The surface this nanobody covers on its target, a putative bacterial thiol peroxidase, centres on a β-strand whose backbone is available for hydrogen bonding. Hydrophobic side chains form a patch beside it, with charged residues and a helix nearby.

Target sequence: MTAPTKAPSAQVSSTTTQTDGYSTEPKILSVTPSLDTPVCDLQAHRFNDEAAQLPGDVVVMNVSMDLPFAINRFCLTGNVDHIKVLSDHRDGAFGLAYGVLIKELRLLARAIFVLDKNDVVRYVELVPEATTPPDYDAALGAARKLL

Starting nanobody: QVQLQESGGGLVAAGGSLRLSCAASGNISSIFVMGWYRQAPGKERELVASIFKVGLINYADSVKGRFTISRDNAKNTVYLAMASLKPEDTAVYYCAAAMRRRFDIGRQKPEDYDYWGQGTQVTVSS

Every structure and every verdict on binding here comes from prediction rather than measurement. Residues are numbered sequentially along each chain, not by an antibody scheme.

In the starting model, the binder's CDR3 runs along that strand, with Arg101, Phe103 and Ile105 making backbone hydrogen bonds to target Leu126, Val124 and Arg122, respectively. Phe32 from CDR1 and Phe52, Val54 and Leu56 from CDR2 cover the patch formed by target Phe113, Val121, Val124 and Leu126. Each candidate is made from the best design so far, the parent.

## Candidate 1: F32Y and F103L

Against the target, the F32Y/F103L variant is predicted to perform worse than the parent. Binder Phe32 originally rests against target Val124 and Leu126, while Phe103 pairs with the Val124 backbone. The variant cannot be placed reliably, so its contacts are unknown. A hydroxyl may be unwelcome on that hydrophobic patch, or leucine may support the loop less well.

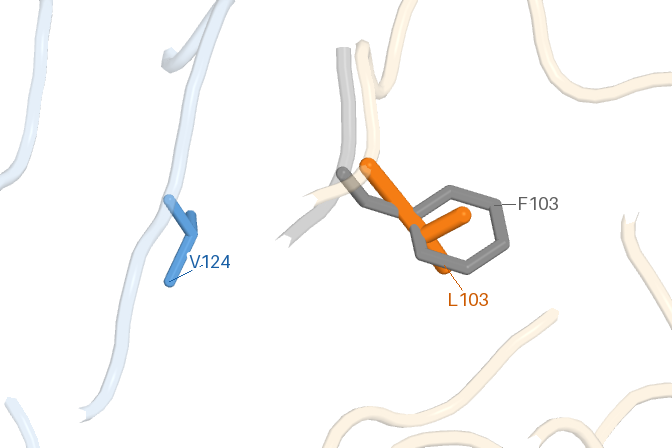
The F103L mutation beside target Val124, with the old side chain in gray, the new one in orange and the target in blue. Throughout, dashed lines are the polar contacts of just the one model drawn; some don't hold up in repeat predictions, and the text doesn't count them.

## Candidate 2: I105H and G106M

Should the binder carry I105H and G106M, its affinity is expected to fall. In the parent, Ile105 sits against target Val121, Arg122 and Val124, and Gly106 just grazes Arg122. No dependable arrangement emerges for the variant. Histidine is more polar than isoleucine, and methionine adds bulk while restricting the backbone, so either could disturb this end of the pairing.

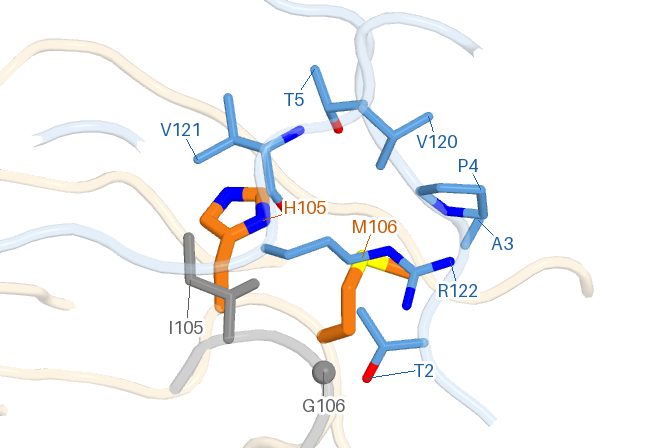
I105H and G106M, with target Thr2 to Thr5 and Val120 to Arg122.

## Candidate 3: L56N and R107S

It seems from the prediction that the L56N/R107S variant binds less strongly than the parent. Its position on the target is uncertain. Removing binder Arg107 should relieve repulsion from target Lys145, so I suspect the other mutation, which puts a polar amide where Leu56 covered target Phe113, Val121 and Val124. The pair does not isolate that effect, though.

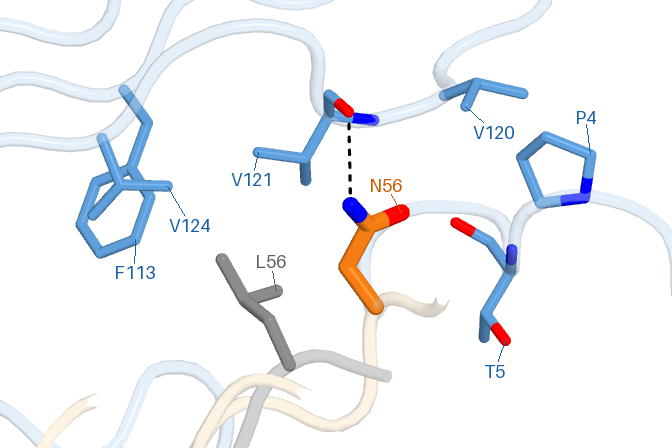
L56N among target residues including Phe113, Val121 and Val124.

## Candidate 4: F32N and I105T

For F32N with I105T, the computed verdict is an impaired binder. Both original side chains lie against target Val124, and both replacements are smaller and more polar. Threonine keeps isoleucine's branching but offers less hydrocarbon. Poorer coverage of the patch is plausible, although there is no trustworthy model of the new contacts.

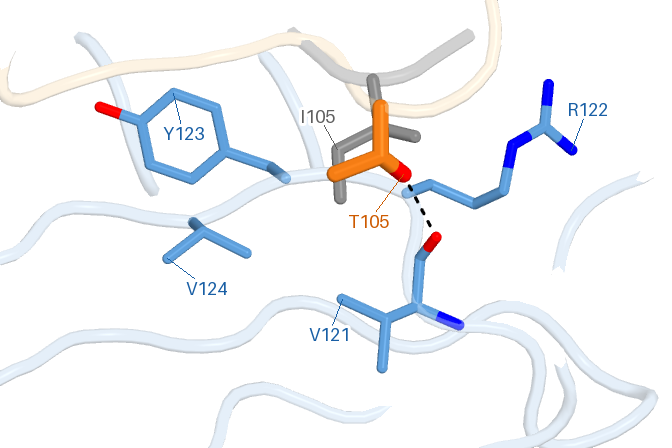
I105T beside the target strand from Val121 to Val124.

## Candidate 5: D104V and I105P

Relative to the parent, D104V with I105P probably binds worse, according to the model. Valine cannot keep the salt bridge from binder Asp104 to target Lys145. Proline lacks an amide hydrogen and constrains the chain just where Ile105 pairs with target Arg122. These are chemical inferences, since the variant's binding mode is unresolved.

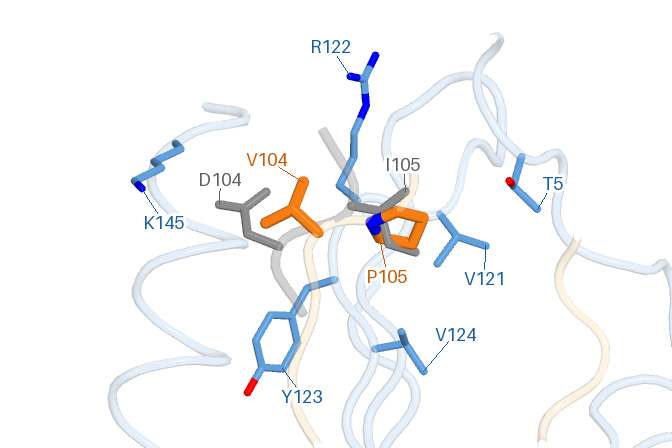
D104V and I105P, with target residues including Val121 to Val124 and Lys145.

## Candidate 6: V54F and F103L

The V54F/F103L variant performs worse against the target than the parent in the prediction. Binder Val54 originally touches target Leu126, and a phenyl ring may be too large there. However, F103L again alters the residue paired with target Val124, and without a reliable complex I cannot separate the two.

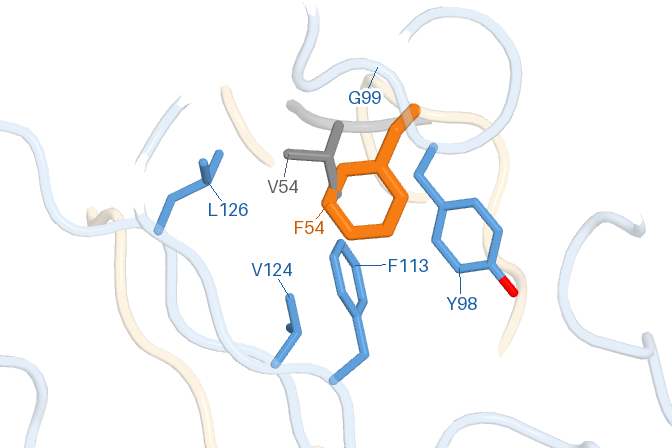
V54F with target Tyr98, Gly99, Phe113, Val124 and Leu126.

## Candidate 7: F52W

If the binder carries F52W alone, its predicted affinity falls. Binder Phe52 lies against target Val124, whereas the tryptophan variant finds no convincing placement. Both residues are aromatic, so the site seems sensitive to ring size or shape.

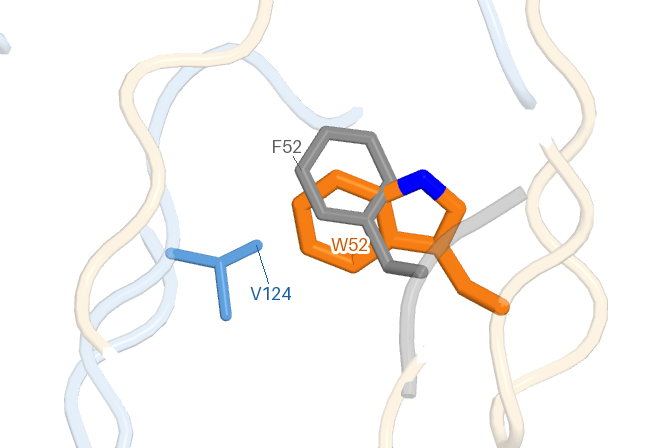
F52W beside target Val124.

## Candidate 8: F103L and R107M

The F103L/R107M variant appears, as modelled, to bind less strongly than the parent. Methionine removes the positive charge near target Lys145, and leucine could in principle keep the backbone bond to target Val124, yet the complex is poorly defined. Every candidate containing F103L has fared worse, which suggests that the ring matters, although it has never been changed alone.

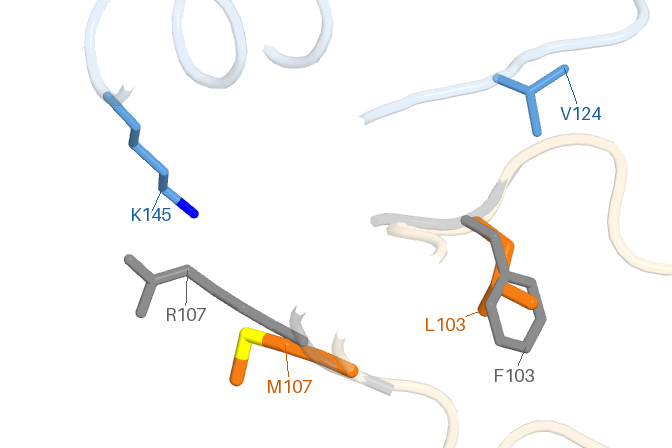
F103L and R107M with target Val124 and Lys145.

## Candidate 9: Y59S and D104L

For Y59S with D104L, the predicted verdict is an improved binder. In CDR2, Tyr59 only brushed target Ala3, whereas Ser59 makes a backbone-to-backbone hydrogen bond with it, perhaps because the smaller residue allows a closer approach. In CDR3, Leu104 gives up the salt bridge to target Lys145 and settles against Tyr123 and Ala142, nonpolar surfaces of the strand and helix. Either change could explain the gain, and both pass into the new parent.

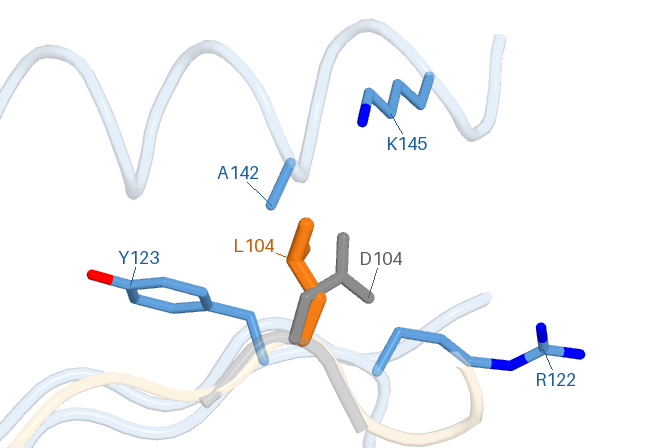
D104L with target Arg122, Tyr123, Ala142 and Lys145.

## Candidate 10: L56F and I57N

Compared with this new parent, L56F with I57N is predicted to bind worse. Binder Leu56 contacts target Val121 and Val124; phenylalanine keeps Val121 and reaches Pro8, Tyr98 and Phe113, but leaves Val124. Binder position 57 also loses its backbone hydrogen bond to target Thr5. Those losses may outweigh both the ring's wider reach and a new salt bridge from binder Arg102 to target Glu125.

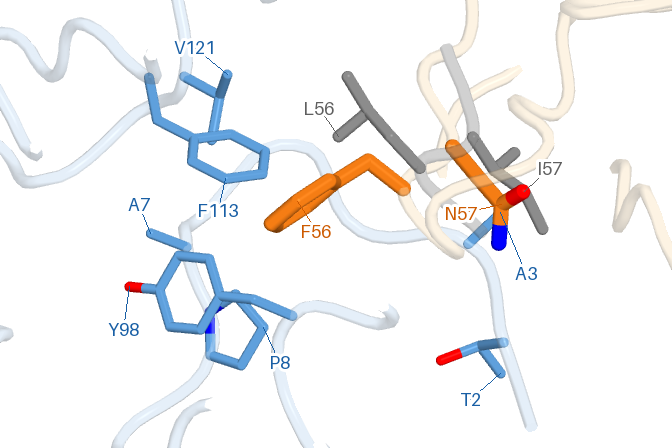
L56F and I57N among target residues including Pro8, Tyr98, Phe113 and Val121.

## Candidate 11: R102V and I105D

Against the target, the R102V/I105D variant is computed to perform far worse than the parent. Binder Arg102 lies along target Tyr123 and Glu125 and forms a salt bridge with Asp135, which valine cannot do. Aspartate introduces a charge where Ile105 meets target Val121 and Arg122. Burying that charge could be costly even beside an arginine, but the variant's geometry is too uncertain to tell.

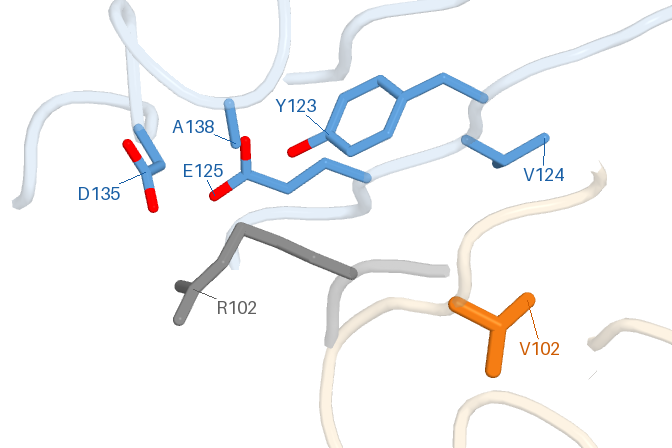
R102V with target Tyr123 to Glu125, Asp135 and Ala138.

## Candidate 12: K53Q

Should the binder carry K53Q, its affinity is predicted to rise. Lys53 in CDR2 leans on target Leu126, while glutamine hardly reaches it, so the local contact does not explain the gain. Elsewhere, binder Asn58 gains a hydrogen bond to target Thr2 and Ile105 meets target Pro4, suggesting a small readjustment around the target's N-terminus. K53Q joins Y59S and D104L in the parent.

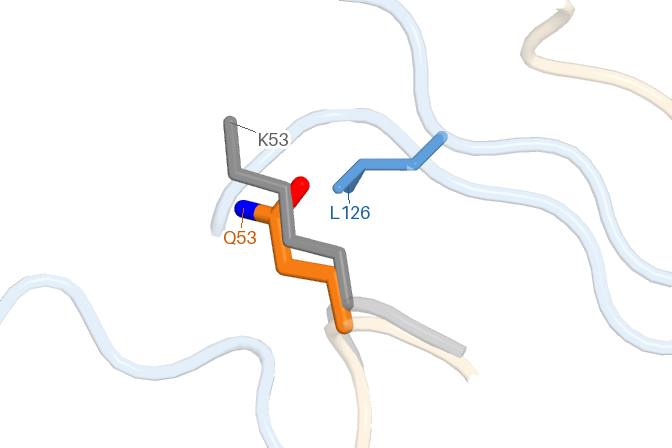
K53Q beside target Leu126.

## Candidate 13: L56G and G106N

It seems that the L56G/G106N variant binds far less strongly than the parent in the calculation. Glycine removes the side chain covering target Val121 and Val124, and asparagine replaces a flexible CDR3 glycine that only skims target Thr2. No credible complex results, so an uncovered patch and a strained loop both remain possible causes.

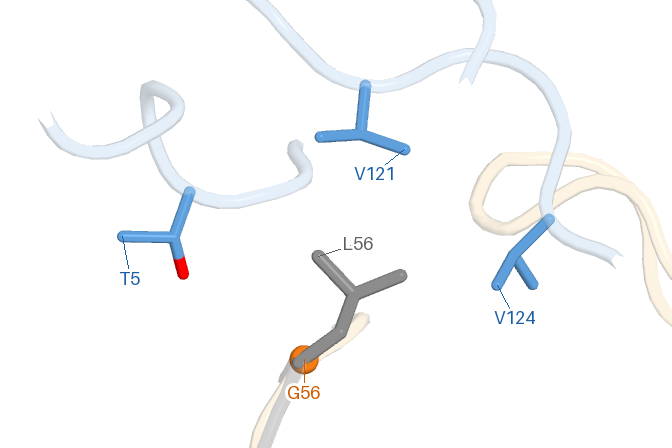
L56G with target Thr5, Val121 and Val124, the variant superimposed on the parent's pose.

## Candidate 14: S59H and R101L

For S59H with R101L, the modelled verdict is a greatly impaired binder. Binder Leu101 preserves the backbone bond to target Leu126 and the contact with Pro128, and adds packing against Leu126. His59, however, loses the backbone bond to target Ala3, and the links from binder Asn58 to target Thr2 and from Ile105 to Pro4 also disappear. That points toward a disturbed N-terminal contact, without ruling out a cost from losing the arginine.

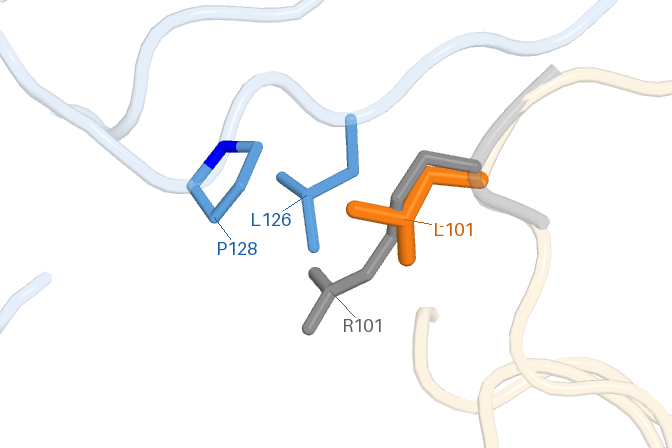
R101L with target Leu126 and Pro128.

## Candidate 15: L56G and R101F

Relative to the parent, L56G with R101F is expected to bind far worse. The binder again loses the leucine over target Val121 and Val124, while a ring replaces the arginine beside target Pro128. The new contacts cannot be read with confidence. Both L56G candidates fall steeply, which implicates the missing leucine, though each carries a second mutation.

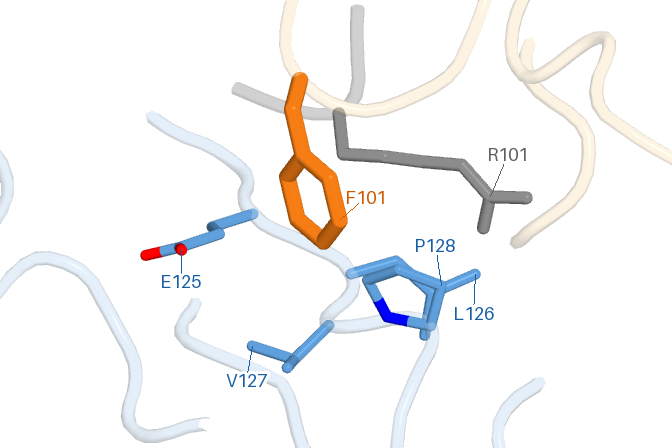
R101F with target Glu125 to Pro128, the variant superimposed on the parent's pose.

## Candidate 16: N58F and R102S

Against the target, the N58F/R102S variant is predicted to perform better than the parent. Binder Phe58 trades a hydrogen bond to target Thr2 for packing across Thr2 and Ala3. Ser102 still touches target Tyr123 and Glu125 but gives up the arginine's salt bridges to Glu125 and Asp135, while binder Ile105 exchanges target Pro4 for Val124. Surface salt bridges often contribute little because water competes for the charges, so the added packing may more than compensate. Both mutations are kept, with their separate effects unknown.

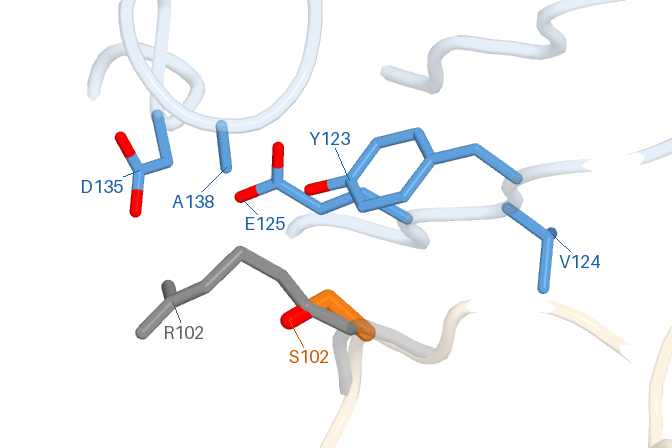
R102S with target Tyr123 to Glu125, Asp135 and Ala138.

## The resulting design

The best design is candidate 16, carrying K53Q, N58F, Y59S, R102S and D104L. It is predicted to bind far better than the starting nanobody, with moderate confidence in the modelled interface.

Final sequence: QVQLQESGGGLVAAGGSLRLSCAASGNISSIFVMGWYRQAPGKERELVASIFQVGLIFSADSVKGRFTISRDNAKNTVYLAMASLKPEDTAVYYCAAAMRRSFLIGRQKPEDYDYWGQGTQVTVSS

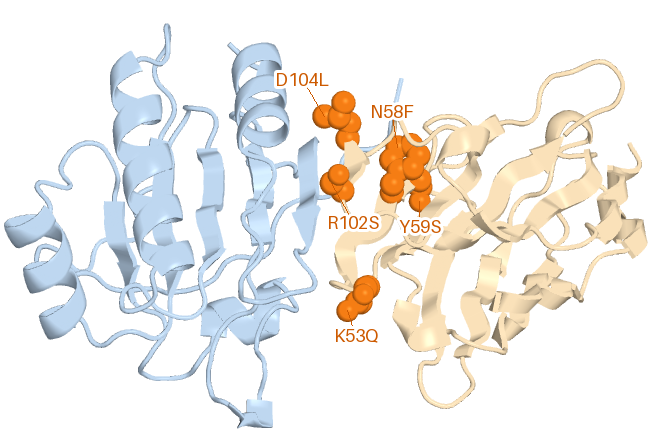
The whole final complex, with the target in pale blue, the binder in pale orange and the side chains that differ from the start as orange spheres.

## What this target wants

The predictions favor a binder that pairs CDR3 positions 101, 103 and 105 with the backbone of target Leu126, Val124 and Arg122, and covers the adjacent patch with well-fitted hydrophobic side chains. That means keeping phenylalanine at 32, 52 and 103, valine at 54, leucine at 56 and isoleucine at 105, although most of the evidence comes from paired mutations.

Around that core, they favor glutamine at binder position 53, leucine at 104 against target Tyr123, and Phe58 with a small Ser59 near the target's N-terminus. Serine suffices at 102 in the company of Phe58, and the starting salt bridges appear dispensable. The changes to avoid, on these predictions, are polar residues at 32, 56 or 105, glycine at 56, proline at 105, larger aromatic replacements at 52, 54 or 56, and possibly any loss of Gly106.